Biochemist: The target is pyruvate dehydrogenase E2 from Stigmatella aurantiaca: MATRAPGGFVVLALKGTNTRMNVFEVNASDLAGINQLSINAPAGSLVVINIRGASATLSNLGIAMGGGINQKGILYNFVDATTLQASSIGLWGTVLAPYARVTFNNGAWDGGIYAVSMTGTAEGHLNVLRDRAACP

The starting nanobody, numbered sequentially along its chain, is: EVQLVESGGGVVQPGGSLRLSCVASRITFGMQIMAWYRQTPGNQRDWLATILFNGQTKYADSVKGRFTVSRDNAKNTVYLQMNSLRPEDTALYYCRDFYSKYWGQGTLVTVSS

Computed backbone of the complex, before any changes:
């Protein structure tokens, strides 16, 4: 659910309570124009965010983590995007975008990015996605 | 969980300057939206300024041009630089992580002769 912070910045909050796995469904258009994605979920759980839409643009977006979750437990699953443009973002977690050409400028990520191609000026720090919880 | 501690308040003469600090402990890595508020007795807290993780800012009209918010993400700290202070700026000043919904004890600023 997106809300406005004072001054007009937009925040999308995802809260999961399952100790194993929390799955969220969003449209790529819901991520365009937000400034913070807040993810709250238990330590050791896996958060999967399924993102639909042929194209995704993320700008001025930071990730906040709470409840114990960290980047090793977060998967951003771009299910059908063929383009992903990211600028001025701090990304924590693993991006799976198997059909997307990714442009990532003026930011950083901590995790992994799996895509058709990647170009840009962003800095990356490897943090491997945690093995799945006991979920077939 | 974020714990917020405000500091730097004090007594200052009209026209003076003061810099407040807000230290966020624990799990904040500078990706949070942070804001400054102030409160006088008997009134609701008034929003003053908001700062995004990358340093972009917005200000309430009442303080625009006199107050500047900044942040140091390596120190998990947000600052409020207050210039050209007036008696009506006397208040208890709070910082807030937008999502934690917790308020600290605040830091008192008194502007008087």

Structural biologist: However plausible, the structures and binding effects here are computed, not measured.

Biochemist: Suppose the nanobody acquires L to H at position 52 and Y to L at position 99. Which way does binding move?

Structural biologist: Sharply downward, by prediction. Binder L52 in CDR2 originally rests against target F9 and N35, and Y99 in CDR3 covers target V11, A13 and S38. The variant has no reliable placement, so neither mutation can be singled out.

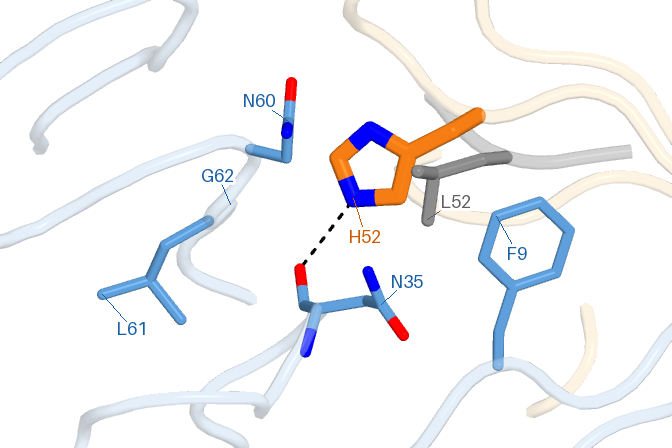
L to H at position 52, old side chain gray and new orange, with target F9, N35 and N60 in blue. These views use one predicted model apiece and draw its polar contacts as dashes; some don't hold up in repeat predictions, and the text doesn't count them.

Biochemist: Would M to Y at position 31, T to L at position 50 and T to L at position 57 leave binding unaffected?

Structural biologist: No, predicted binding drops steeply, with no credible pose. Binder M31 in CDR1 sits against target G62, I63, G90 and W92, while T57 only grazes target F9. Binder T50 hydrogen-bonds to the backbone of target P6, which a leucine side chain cannot do.

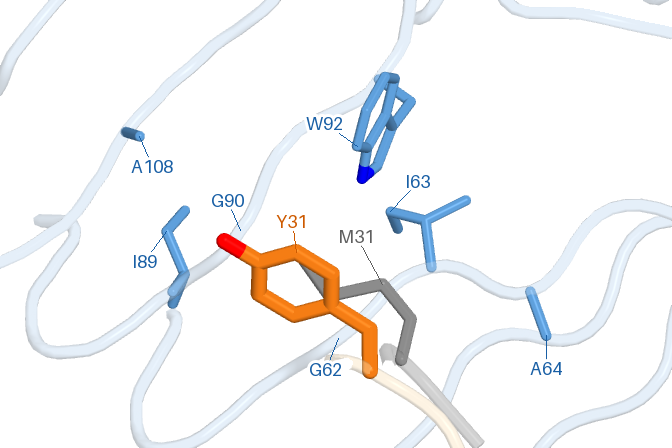
M to Y at position 31, overlaid on the baseline pose near target I63, G90 and W92.

Biochemist: What happens with T to I at position 50 and N to S at position 54?

Structural biologist: Modelled binding goes down. Isoleucine touches target P6 and F9 but lacks threonine's hydrogen bond, and the shorter serine gives up asparagine's bond to target N60. The pose shifts, drawing binder M31 off target W92. Either missing bond could contribute.

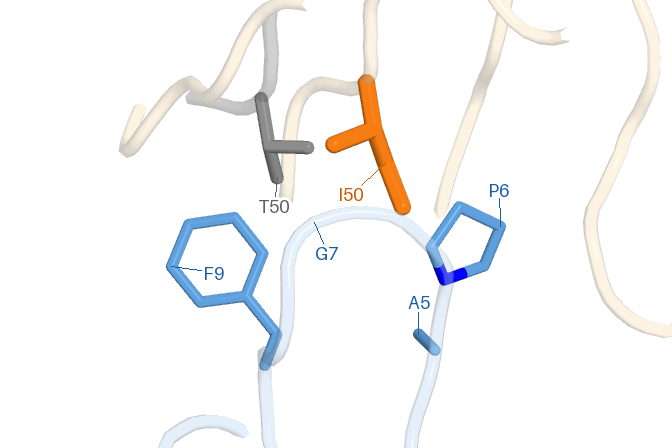
T to I at position 50, with target P6, G7 and F9.

Biochemist: Is it deleterious to combine Q to H at position 32, F to R at position 98 and Y to D at position 99?

Structural biologist: Yes, severely in the prediction, which finds no dependable complex. Binder Q32 originally hydrogen-bonds to target Q36, and F98 lies across target R4, A5, P6 and V11. Two new charges may suit that largely nonpolar patch poorly.

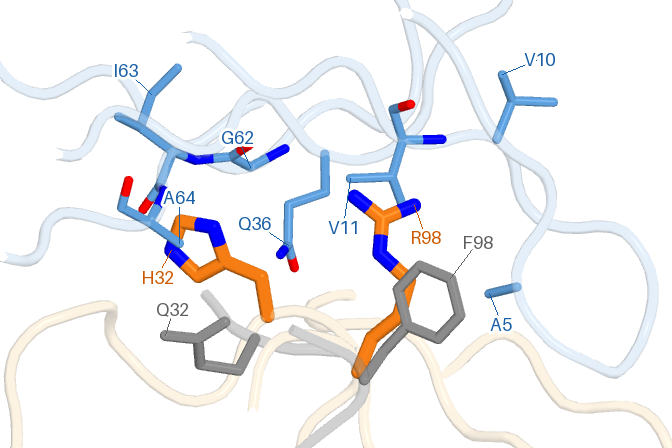
F to R at position 98 and Q to H at position 32, overlaid near target A5, V11 and Q36.

Biochemist: If the baseline takes M to V at position 31, I to H at position 33 and K to T at position 58, where does binding go?

Structural biologist: Far downward, computationally, with the pose unresolved. Binder I33 normally nestles among target A5, F9 and Q36, where polar histidine may fit badly. Threonine may also be too short to reach target G7 and F9 as binder K58 does.

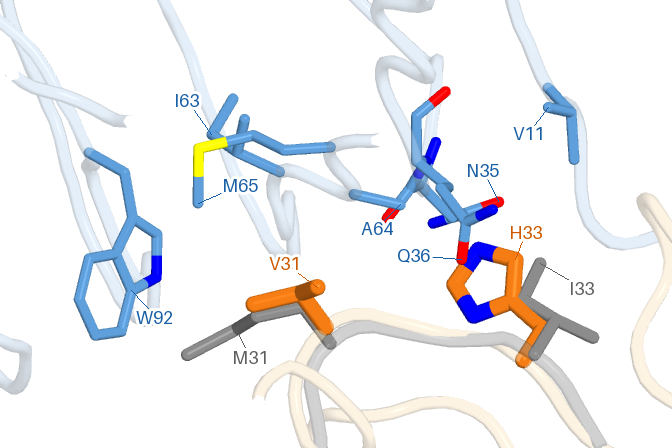
I to H at position 33 and M to V at position 31, overlaid near target Q36 and I63.

Biochemist: Is binding indifferent to M to E at position 31, T to Y at position 57 and K to Y at position 58?

Structural biologist: No, it is expected to fall heavily. Glutamate brings charge where methionine meets target I63 and W92, and two tyrosines could crowd target F9. Without a trustworthy pose, both explanations are guesses.

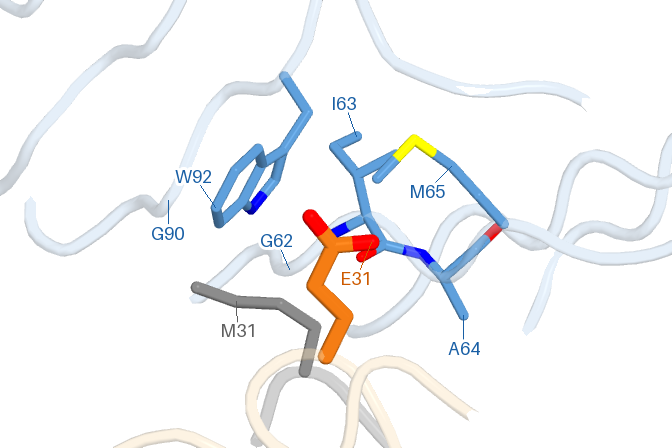
M to E at position 31, overlaid near target I63 and W92.

Biochemist: What comes of L to M at position 52, F to W at position 53 and F to I at position 98?

Structural biologist: A large predicted loss, and no settled pose. Binder F53 lies along target N60, L61, G62 and I89. Enlarging it while reshaping the contacts with target F9 and P6 may disturb too much packing at once.

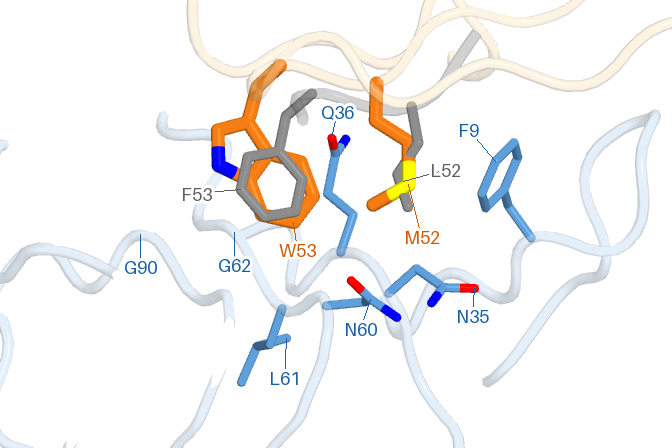
F to W at position 53 and L to M at position 52, with target F9, N60 and G62.

Biochemist: Are L to F at position 52 and Q to I at position 56 harmful together?

Structural biologist: Yes, very, in the model, which cannot place this binder convincingly. Isoleucine cannot keep binder Q56's hydrogen bond to target N60, and phenylalanine may fit leucine's spot beside target F9 poorly.

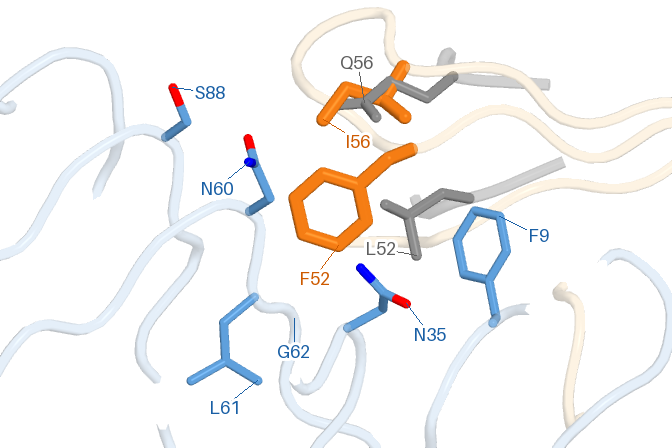
L to F at position 52 and Q to I at position 56, with target F9, N35 and N60.

Biochemist: Which direction does binding take with T to S at position 57 and Y to S at position 99?

Structural biologist: Upward, by prediction, and both mutations enter the baseline. Binder position 57 still grazes target F9. Position 99 trades packing against target V11, A13 and S38 for faint contact with Q36 and S38. These contacts don't explain the gain.

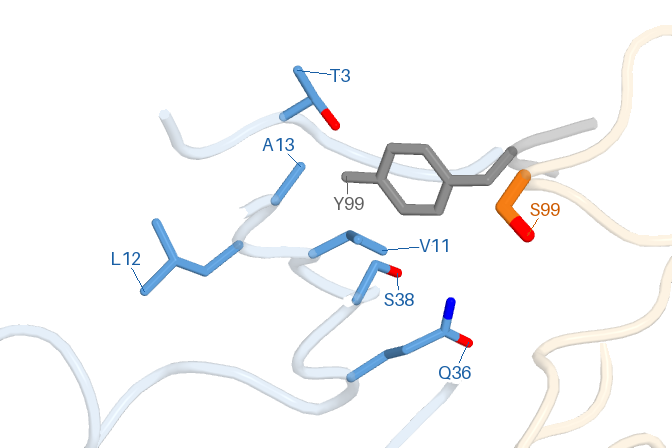
Y to S at position 99, with target V11, A13 and S38.

Biochemist: Would S to D at position 57, K to L at position 58 and F to L at position 98 leave binding unchanged?

Structural biologist: No, computed binding drops greatly, and the nanobody sits differently. Its position 58 moves from target G7 and F9 to R20, M21 and L46, and position 98 leaves target A5, P6 and V11 for M21 and N50. The aspartate finds no lasting partner.

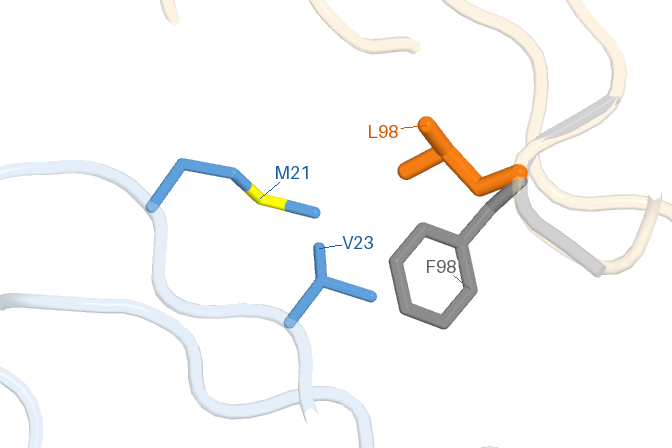
F to L at position 98, with the old binder overlaid on the new pose near target M21 and V23.

Biochemist: What happens with F to M at position 53 and F to L at position 98?

Structural biologist: Predicted binding goes far down. In a shifted pose, methionine keeps target N60 and I89 but loses L61, G62 and G90. Leucine again leaves target A5 and P6, now for F9 and Q36, suggesting that binder F98's ring helps anchor the pose.

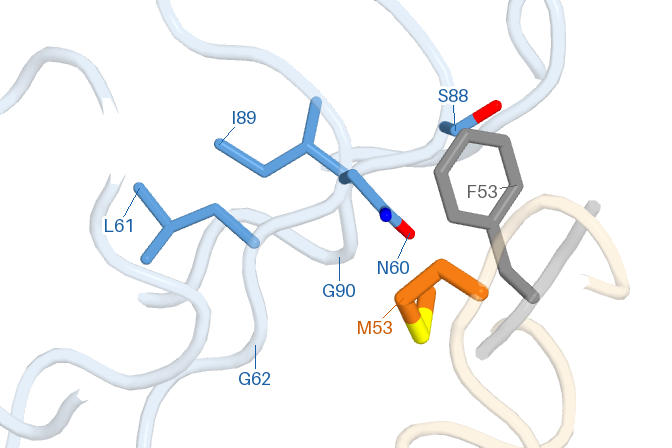
F to M at position 53, overlaid near target N60, S88 and I89.

Biochemist: Is a round of Q to N at position 56, K to R at position 58 and S to T at position 100 deleterious?

Structural biologist: No, it is predicted to be neutral, so the baseline stands. Asparagine turns a glancing contact with target N60 into a hydrogen bond, and arginine keeps lysine's packing while bonding to target G7's backbone. Binder position 100 stays disengaged. Extra hydrogen bonds needn't pay, since they replace bonds to water.

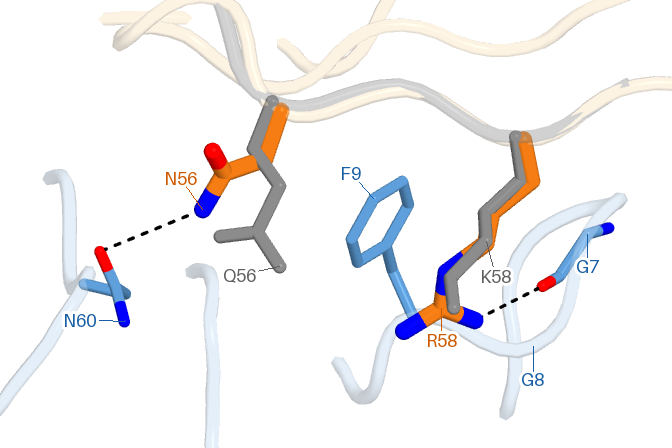
K to R at position 58 and Q to N at position 56, with target G7, F9 and N60.

Biochemist: Suppose the baseline acquires M to I at position 31, F to A at position 53 and K to R at position 58. Where does binding move?

Structural biologist: Upward in the model, and all three carry forward. The pose shifts: binder position 31 releases target I63, G90 and W92, while A53 leaves the patch around target G62, touches A64 and bonds through its own backbone to Q36. Binder R58 hydrogen-bonds to the backbones of target G7 and G8. Since arginine also appears in the neutral round, the gain may depend on the combination.

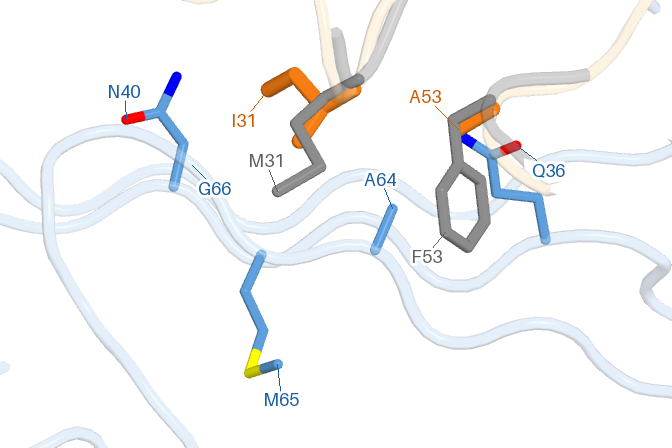
F to A at position 53 and M to I at position 31, overlaid near target Q36, A64 and M65.

Biochemist: Is it true that I to L at position 31 and N to S at position 54 make no difference?

Structural biologist: No, expected binding drops. Neither side chain at binder position 31 holds a steady contact, and position 54 merely loses a light touch on target Q36 while still brushing G62. The contacts offer little explanation.

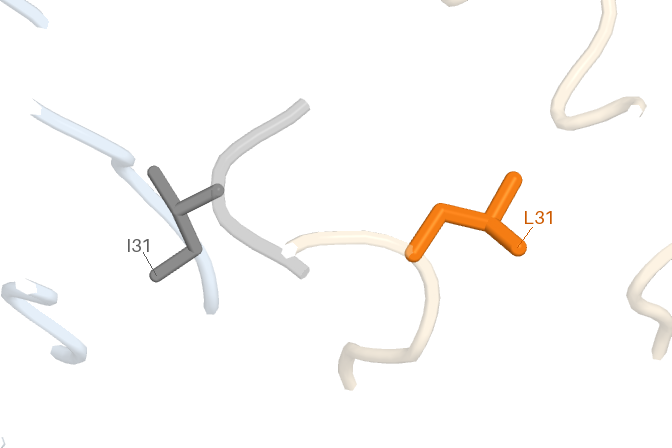
I to L at position 31, with the old binder overlaid on the new pose.

Biochemist: What follows from T to E at position 50, L to F at position 52 and R to V at position 58?

Structural biologist: A steep predicted fall, with no convincing pose. All three original side chains touch target F9, and binder T50 and R58 bond to the target's backbone from P6 to G8. Neither glutamate nor valine would normally donate those hydrogen bonds.

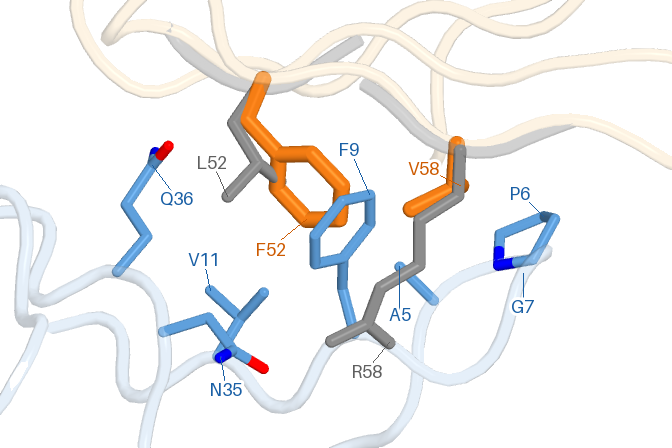
L to F at position 52 and R to V at position 58, overlaid near target G7, F9 and N35.

Biochemist: Do L to F at position 52 and S to N at position 57 hurt binding?

Structural biologist: Yes, badly, according to the prediction, and the placement becomes uncertain. Binder S57 only skims target F9, so suspicion falls more on replacing L52, whose branched shape may match target F9 and N35 better than a flat ring.

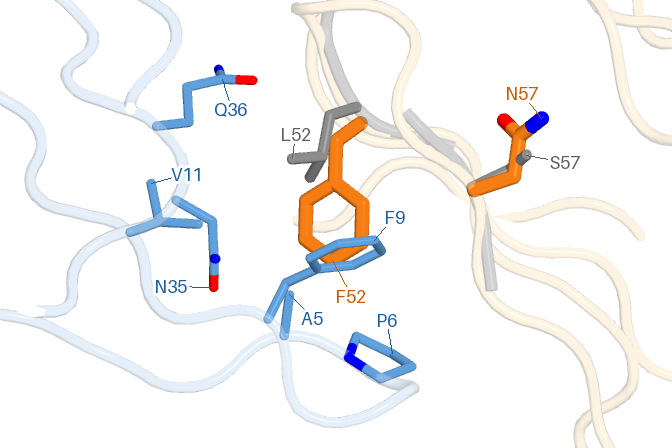
L to F at position 52 and S to N at position 57, overlaid near target F9 and N35.

Biochemist: With I to L at position 31, L to M at position 52 and N to T at position 54, which way does binding go?

Structural biologist: Strongly downward, as computed. Yet methionine retains target F9 and N35 and adds Q36, threonine settles against target G62, and leucine brushes target A64 and M65. The loss isn't evident from these contacts.

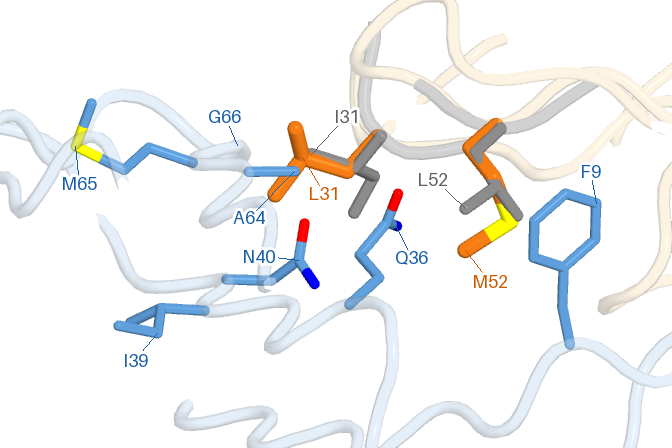
L to M at position 52 and I to L at position 31, with target F9, Q36 and M65.

Biochemist: Would T to D at position 28, G to D at position 30 and Q to S at position 32 leave binding unaffected?

Structural biologist: No, predicted binding rises, making this the baseline. Binder D28 turns a faint contact into a hydrogen bond with target G67's backbone, D30 begins to graze target A64 and M65, and position 32 remains unengaged. A carboxylate suits an exposed backbone amide, though that contribution isn't isolated.

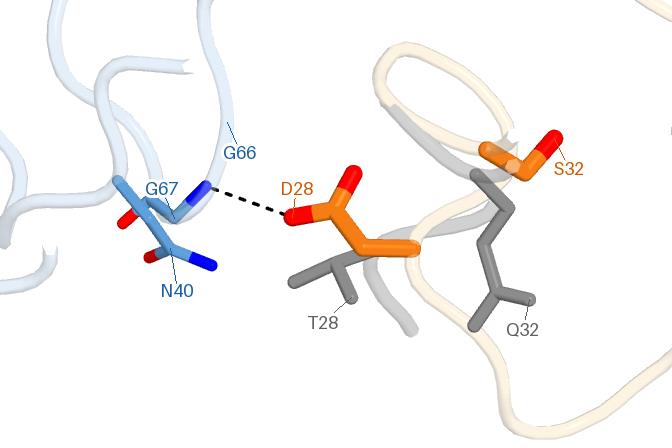
T to D at position 28 and Q to S at position 32, with target N40, G66 and G67.

Biochemist: Which design comes out best overall?

Structural biologist: That one, predicted to bind far better than the start. It carries the new residues D28, D30, I31, S32, A53, S57, R58 and S99: EVQLVESGGGVVQPGGSLRLSCVASRIDFDISIMAWYRQTPGNQRDWLATILANGQSRYADSVKGRFTVSRDNAKNTVYLQMNSLRPEDTALYYCRDFSSKYWGQGTLVTVSS

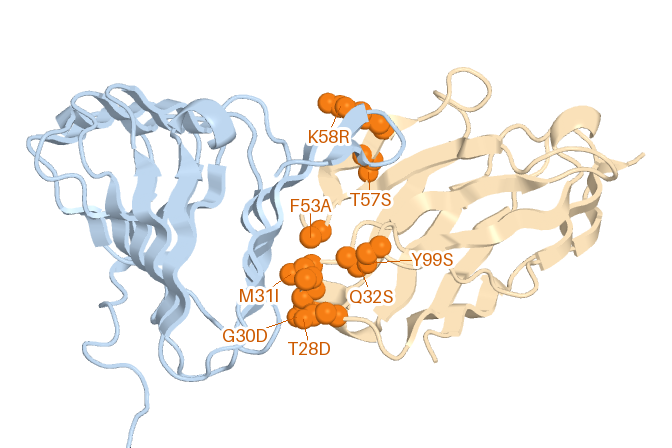
The final complex, target pale blue and binder pale orange, with mutated side chains as orange spheres.

Biochemist: So what does this target want from a binder?

Structural biologist: The predictions favor a grip on target R4 through F9. Aromatic binder F98 and W47 flank target P6, leucine at 52 meets target F9, and the hydrogen-bond donors T50 and R58 hold the target's loop backbone.

Alongside, binder I33 gives nonpolar packing against target V11 and Q36, while I31 and the small A53 bond to Q36 through their backbones. In the confidently modelled final complex, binder I31 also lies against target N40, A64 and M65, and D28 supplies an acceptor for target G67.

The predictions disfavor replacing binder T50, L52 or F98, or putting an uncharged residue at 58, although those mutations always come with others. Bulk isn't needed everywhere: the favored design has small side chains at 53 and 99.